How can a binder cover a surface where oily and charged side chains sit side by side? The site on this Fe-S cluster protein from a Candidatus Magasanikbacteria bacterium spans helices and loops that mix leucines and aromatic rings with acidic groups. Burying the former is generally rewarding, while burying the latter is costly unless they find polar partners.

Target sequence: MDDILYKEYILELHRNPLHKKVVPNAQMEAKEVNTSCGDEISVQIYSNTQGVIEDIGHQGQGCAISQAAVSLLTDFCLGKSVREVVNITDEEMVTMLGIHISYARKNCALLGLKALQHAITNTTI

Starting nanobody sequence: QVQLVESGGGLVRTGGSLRLSCAASGSSYLIIQEKWYRQAPGLQREWIATISVSGYAFYASSVEGRFTGSRENEETVYLYLNNLEPEDTAVYYCEVTTLREGRSYWGQGTQVTVSS

The two are predicted to dock like this:
Amino acid sequence: MDDILYKEYILELHRNPLHKKVVPNAQMEAKEVNTSCGDEISVQIYSNTQGVIEDIGHQGQGCAISQAAVSLLTDFCLGKSVREVVNITDEEMVTMLGIHISYARKNCALLGLKALQHAITNTTI
Amino acid sequence: QVQLVESGGGLVRTGGSLRLSCAASGSSYLIIQEKWYRQAPGLQREWIATISVSGYAFYASSVEGRFTGSRENEETVYLYLNNLEPEDTAVYYCEVTTLREGRSYWGQGTQVTVSS
């Protein structure tokens, strides 16, 4: 079984994450926990009246993969519509990371995406 | 600091094609995502494409199938604009996200004009 190949940007994103912050007046938010490893990620979203994400942030802690994934994801989502981002697939999230993810690490890579999707679906009317 | 130059804009007839480029340079940076936006006069800036650190490109529905993004190297990304329509007339901007100080940088834009 291949180990996860860490690229320098994965380690840099773990060290210097993107969008790791509280989002004032967020309308959508959720927290997810990976019970296998104890990783936890919350995502907060503020969208305008057109449904465009004007601010997005995450908080929590976890392995380099989970933290890098949510950094890339939140940066990807900023400036897009809520409808566009709710449909991001697991495969697209892994593609965004640009590294090979072993089966054992897949839940780490997707934790932030699940938080994002639940933030949207839990509050969508 | 990162310096961005968009280029490749111009005047083209309906149905024509252009290739835009976004070239980044600087003494110390690591680029992880490159985004394209456009803005027509009097309208809001519209996201149209993202090229991720992996080189995979994602598109807005308004341009999917007509526009294609690709990464040439660590410093240069292309956006191919095909089957252009007058509604594609806008200033096109490149934004980059870096891992270092000054996380987001914007270029000055390149004008695309599509005539009937």

All structures and effects on binding here are computed estimates, untested by experiment. Numbering runs sequentially along each chain, without an antibody scheme. Mutated residues belong to the binder, and the residues they contact belong to the target. Each trial modifies the running best, initially the starting nanobody.

What follows from Gln33 to Glu, Lys35 to Tyr, Val53 to Thr and Leu99 to Tyr? In CDR1, Gln33 hydrogen-bonds to the target's Asp75 and Leu72 backbone, and Lys35 to the Asp75 backbone. Val53 in CDR2 touches Tyr9, while Leu99 in CDR3 rests against Tyr9, Glu12 and Leu13.

Prediction: The modelled interface deteriorates sharply, leaving no reliable pose. Glu33 might repel Asp75, but the mutations cannot be judged separately.

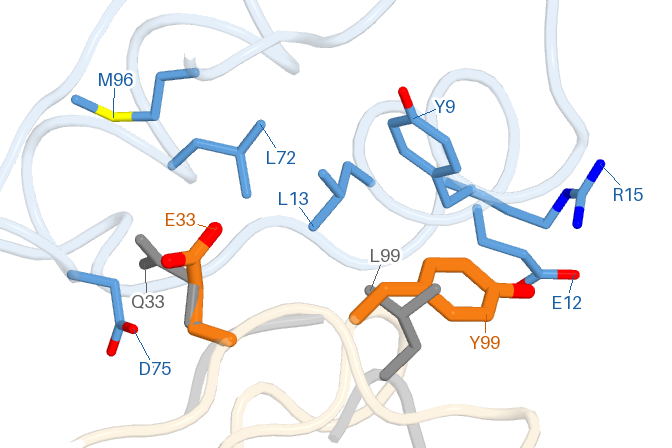
Leu99 to Tyr and Gln33 to Glu overlaid on the earlier pose near Tyr9, Leu13 and Asp75, with old side chains gray, new ones orange and target residues blue. These views use one predicted model apiece and draw its polar contacts as dashes; the description keeps to bonds found in a majority of the models.

How does the binder fare with Ile32 to Leu, Thr50 to Tyr, Ser52 to His and Thr97 to Asp? Ile32 touches Leu13 and Leu18, Thr50 meets Phe76 and Lys80, Ser52 lies against Met96, and Thr97 hydrogen-bonds to Asp75.

Prediction: This set is computed to be strongly unfavorable, and its placement is uncertain. Extra bulk in CDR2 or another acid beside Asp75 could be responsible.

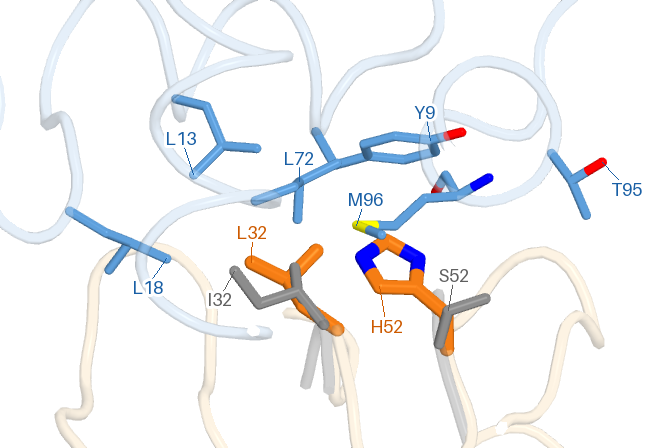
Ile32 to Leu and Ser52 to His, overlaid near Leu13, Leu18 and Met96.

What about Leu30 to Gln, Ser54 to Ala, Phe58 to Val and Leu99 to Thr? Leu30 grazes Tyr9, and Ser54 hydrogen-bonds to the Thr95 backbone. Phe58 lies against Phe76, Glu92 and Met96, and Leu99 against the helix bearing Tyr9.

Prediction: Together they are predicted to impair binding severely. No dependable pose emerges, perhaps because shrinking both Phe58 and Leu99 removes too much nonpolar surface.

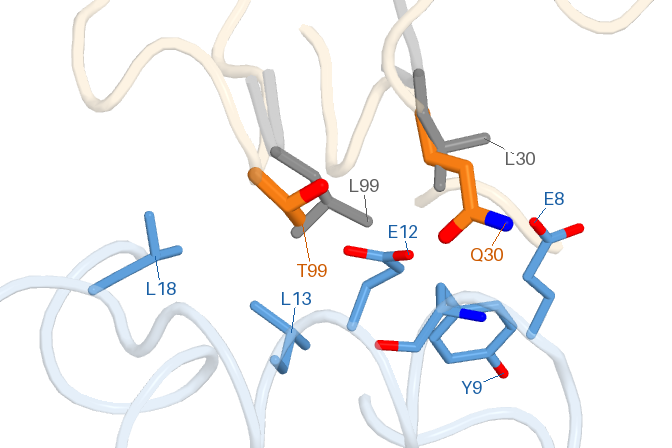
Leu99 to Thr and Leu30 to Gln, overlaid near Tyr9, Glu12 and Leu13.

What does Ile32 to Tyr do alone? This CDR1 isoleucine nestles against the target's Leu13 and Leu18.

Prediction: The mutation is computed to be unfavorable, with no trustworthy pose. A long ring with a polar tip may suit these leucines less well than a compact aliphatic group.

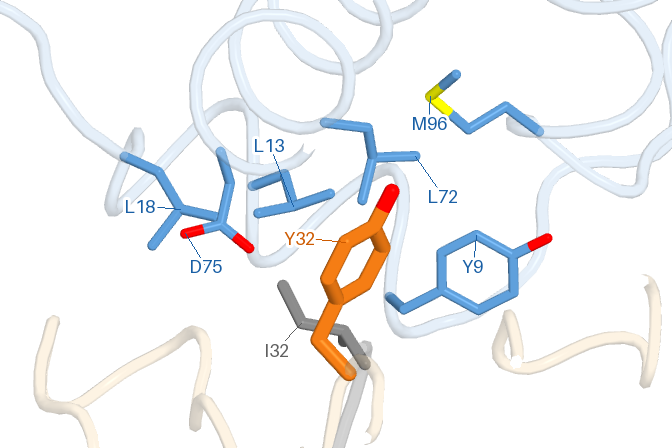
Ile32 to Tyr, overlaid near Leu13 and Leu18.

How does Val53 to Arg affect the complex? The valine makes a nonpolar contact with the target's Tyr9.

Prediction: The modelled interface deteriorates, and the nanobody docks differently. Arg53 now makes a backbone hydrogen bond with Asp75 but sits near the like-charged Lys80. That repulsion and the loss of its Tyr9 contact may both contribute.

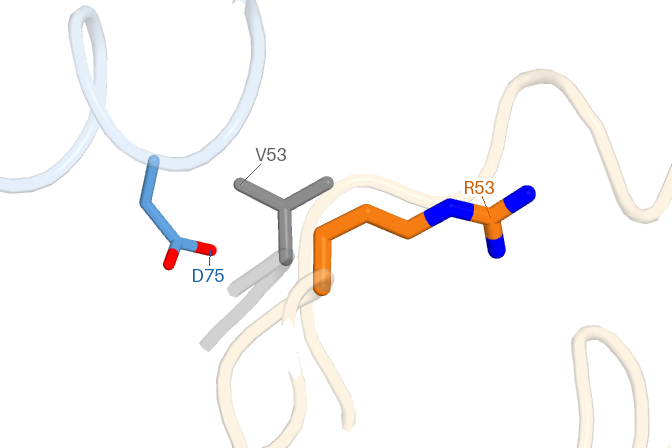
Val53 to Arg near Asp75, with the old binder overlaid on the new pose.

What is the effect of Leu99 to Tyr by itself? The leucine covers Tyr9, Glu12 and Leu13 on a target helix.

Prediction: It is predicted to impair binding greatly, and the nanobody finds no settled position. The rigid phenol may be too large to lie against this helix. This mutation alone could account for the first trial's result.

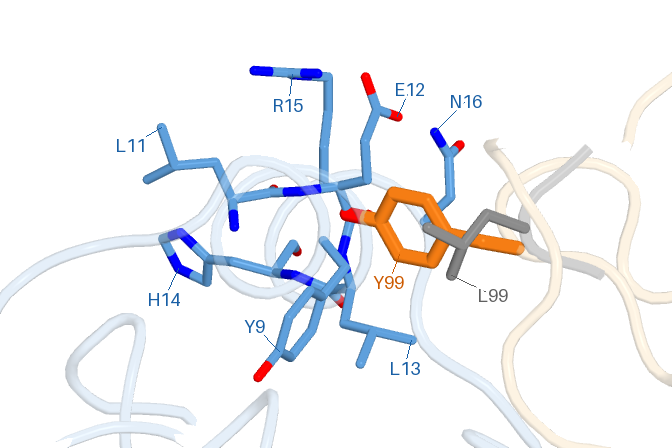
Leu99 to Tyr, overlaid near Tyr9, Glu12 and Leu13.

What happens with Gln33 to Tyr? The glutamine touches Leu72 and Phe76, and hydrogen-bonds to Asp75 and the Leu72 backbone.

Prediction: The modelled interface deteriorates badly, without a credible pose. Tyrosine may be unable to replace the amide's hydrogen bonds or accommodate its hydroxyl among these neighbours.

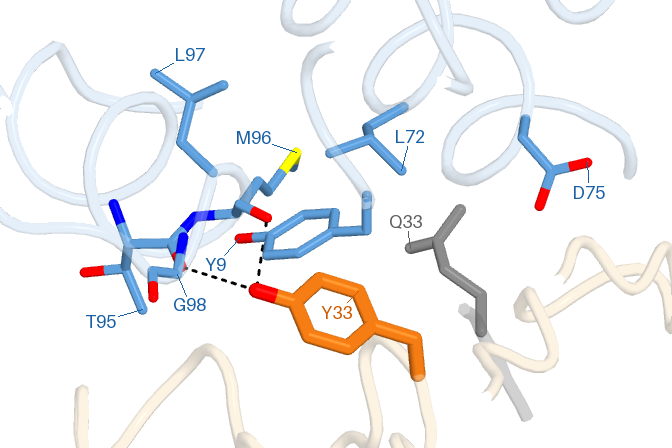
Gln33 to Tyr near Leu72, Asp75 and Met96.

And Leu99 to Phe? This puts a ring without a hydroxyl where leucine meets Tyr9, Glu12 and Leu13.

Prediction: The change is computed to be unfavorable, though less so than tyrosine, and the pose is again unresolved. Ring shape itself seems to be a problem here, with the hydroxyl perhaps adding to it.

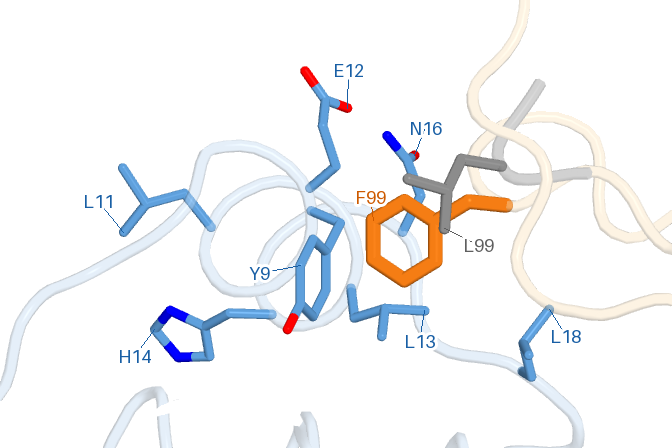
Leu99 to Phe, overlaid near Tyr9, Glu12 and Leu13.

What comes of Phe58 to Tyr? This CDR2 ring sits against the target's Phe76, Glu92 and Met96.

Prediction: The single added hydroxyl is predicted to impair binding severely, leaving the docking uncertain. It may crowd a snug contact or become buried without a suitable partner.

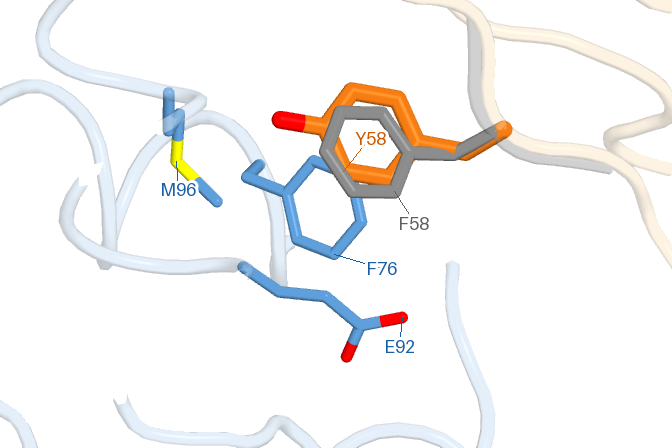
Phe58 to Tyr, overlaid near Phe76, Glu92 and Met96.

How do Gln33 to Arg, Ser54 to Arg, Tyr56 to Phe and Phe58 to Leu work together? Gln33 bonds to Leu72 and Asp75, Ser54 and Tyr56 contact Thr95, and Phe58 covers Phe76 and Met96.

Prediction: The modelled interface deteriorates greatly, and no convincing pose remains. Long arginines may be hard to fit, although the loss of the Phe58 ring could matter as much.

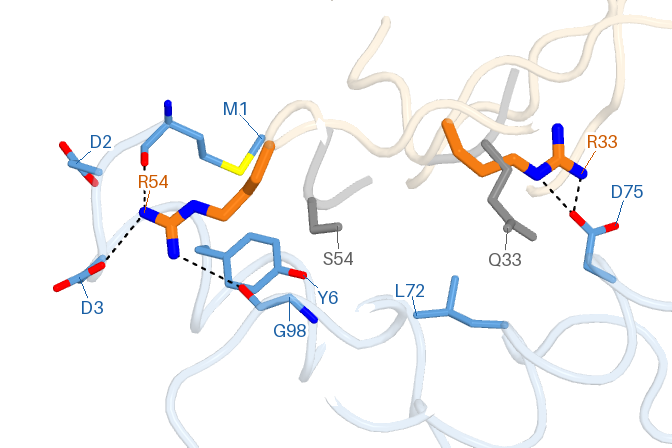
Ser54 to Arg and Gln33 to Arg, with target residues including Asp3, Leu72 and Asp75.

What results from Val53 to Thr, Ser54 to Asn, Leu99 to Glu and Arg103 to Phe? Val53 and Leu99 share Tyr9, and Ser54 bonds to the Thr95 backbone. Arg103 in CDR3 touches Leu18 and hydrogen-bonds to the Asn16 backbone.

Prediction: The combination is computed to be highly unfavorable, with no reliable placement. One possible cause is Glu99, which would bring negative charge toward the target's Glu12.

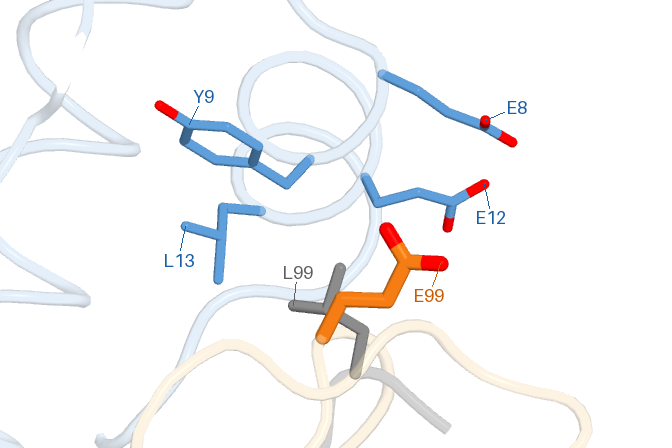
Leu99 to Glu, overlaid near Glu8, Tyr9, Glu12 and Leu13.

What does Thr97 to Arg change? This CDR3 threonine touches Leu18 and Asp75 and hydrogen-bonds to the latter.

Prediction: The mutation is predicted to improve binding, and the variant becomes the running best. Arg97 keeps both contacts and forms a salt bridge with Asp75. Pairing opposite charges while retaining the packing against Leu18 probably explains the gain.

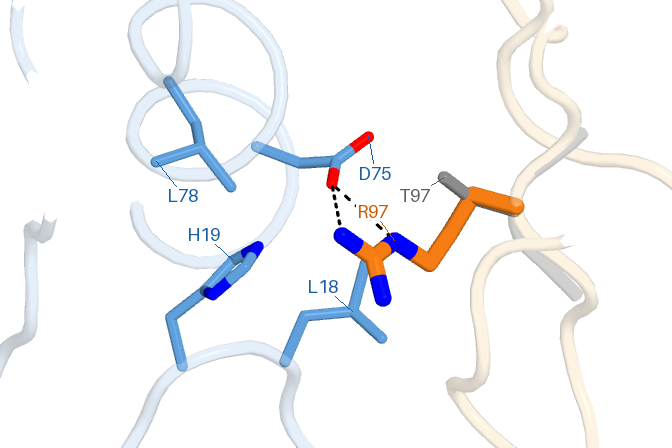
Thr97 to Arg near Leu18, His19, Asp75 and Leu78.

What follows from Lys35 to Arg, Tyr56 to Met, Arg97 to Ile and Leu99 to Phe? In the running best, Lys35 bonds to the backbone of Asp75 and Leu78, Tyr56 touches Thr95, Arg97 pairs with Asp75, and Leu99 covers Tyr9, Glu12 and Leu13.

Prediction: The modelled interface deteriorates sharply, and the pose changes. Arg35 moves to Tyr9 and Gly98, Met56 to Leu18, and Phe99 to Phe76, Glu92 and Met96, while Ile97 only brushes Thr95. Losing the salt bridge and adding a ring at position 99 may both destabilize the earlier arrangement.

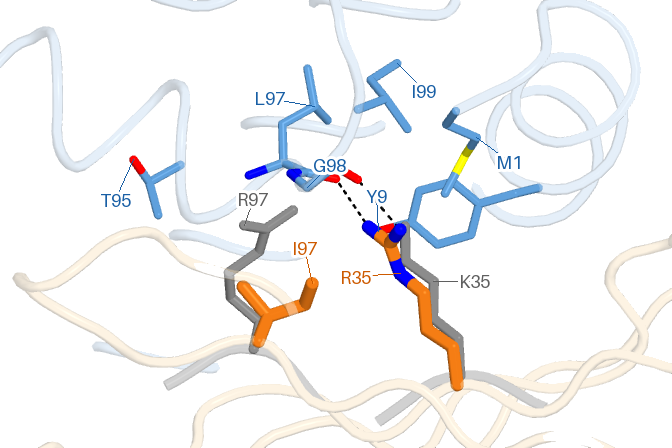
Lys35 to Arg and Arg97 to Ile near the target's Tyr9, Thr95 and Gly98, with the old binder overlaid on the new pose.

What about Ser28 to Val, Ile32 to Val, Phe58 to Tyr and Arg97 to Thr? Ser28 has no lasting target contact, Ile32 touches Leu18, Phe58 covers Phe76, Glu92 and Met96, and Arg97 pairs with Asp75.

Prediction: These mutations are predicted to impair binding greatly. In an altered pose, Val32 meets Phe76 and Met96, Tyr58 moves to Glu12, Leu13, Asn16 and Leu18, Thr97 grazes Thr95, and Val28 stays clear. Tyr58 is a plausible cause, given its earlier result alone.

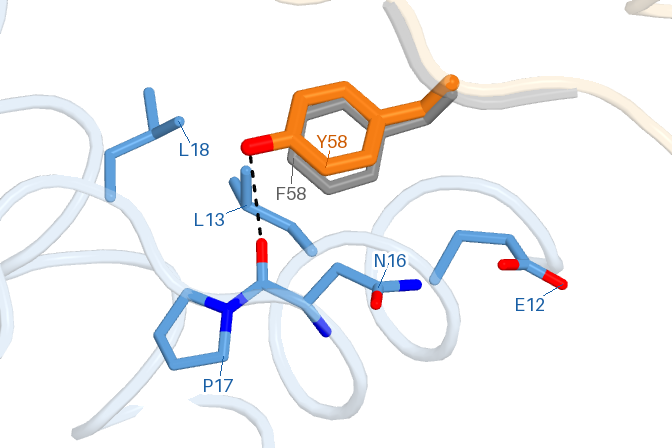
Phe58 to Tyr near Glu12, Leu13, Asn16 and Leu18, with the old binder overlaid on the new pose.

How does the running best respond to Gln33 to His, Lys35 to Tyr, Ser54 to His and Leu99 to Asn? Gln33 bonds to Leu72 and Asp75, Lys35 to the Asp75 and Leu78 backbone, and Ser54 to the Thr95 backbone. Leu99 rests on the Tyr9 helix.

Prediction: This set is computed to be very unfavorable, and its pose is indeterminate. Polar Asn99 may cover Tyr9 and Leu13 poorly, but its effect is not isolated.

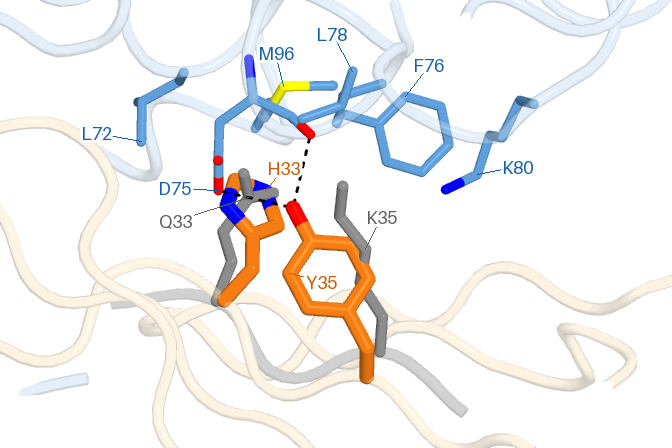
Gln33 to His and Lys35 to Tyr near Leu72, Asp75 and Phe76.

What happens with Gln33 to Phe, Lys35 to Tyr, Arg97 to Thr and Leu99 to Ile? Gln33, Lys35 and Arg97 all make polar contacts with Asp75, while Leu99 lies against Tyr9, Glu12 and Leu13.

Prediction: The modelled interface improves, making this the running best. Phe33 packs against Leu72, Asp75, Phe76 and Met96. Tyr35 touches Phe76 and hydrogen-bonds to Asp75 and the backbone of both residues. Thr97 bonds to Asp75, and Ile99 keeps the leucine's contacts.

Elsewhere on the binder, Leu30 settles against Tyr9, Arg100 pairs with Glu12, and Arg103 bonds to the Asp75 backbone, while Ser54 loses its bond to Thr95. Phe33 may cover the oily patch while its neighbours satisfy Asp75, but no mutation can take sole credit. Tyr35 also appeared in two unfavorable sets, so context probably matters.

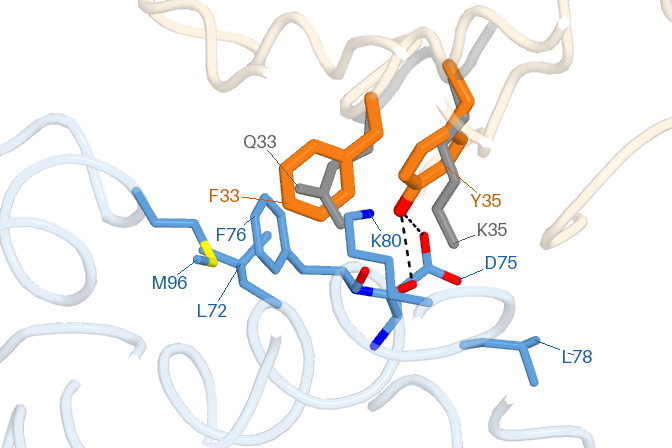
Gln33 to Phe and Lys35 to Tyr near Leu72, Asp75, Phe76 and Met96.

This variant is the best overall, with a confidently modelled interface and far better predicted binding than the start. It carries Gln33 to Phe, Lys35 to Tyr and Leu99 to Ile, with position 97 back at threonine.

Final sequence: QVQLVESGGGLVRTGGSLRLSCAASGSSYLIIFEYWYRQAPGLQREWIATISVSGYAFYASSVEGRFTGSRENEETVYLYLNNLEPEDTAVYYCEVTTIREGRSYWGQGTQVTVSS

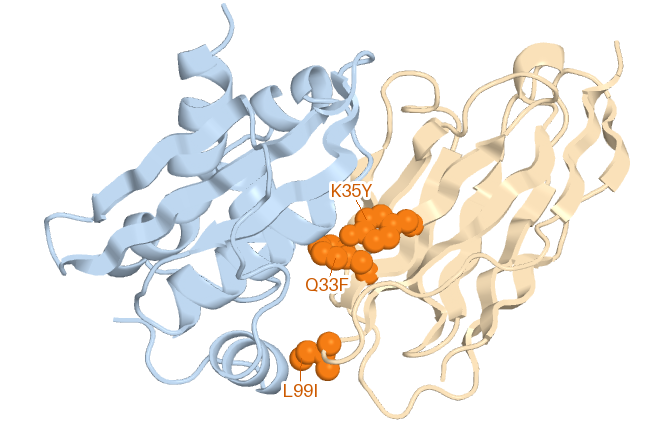
The whole final complex, with the target pale blue, the binder pale orange and side chains that differ from the start as orange spheres.

For this target, the predictions favor nonpolar rings over Leu72, Phe76 and Met96, supplied by the binder's Phe33 and Phe58, and a branched aliphatic side chain at position 99 against Tyr9 and Leu13. They also favor polar partners for the target's acids: Tyr35, Thr97 and Arg103 surround Asp75, with Arg103 now providing the salt bridge, and Arg100 pairs with Glu12. The binder's Leu30, Trp47, Thr50, Val53 and Tyr56 supply supporting contacts.

The predictions disfavor rings at position 99, arginine at 53, and tyrosine introduced alone at 32, 33 or 58. Acids facing Asp75 or Glu12 also look risky, although they were tried only in combinations.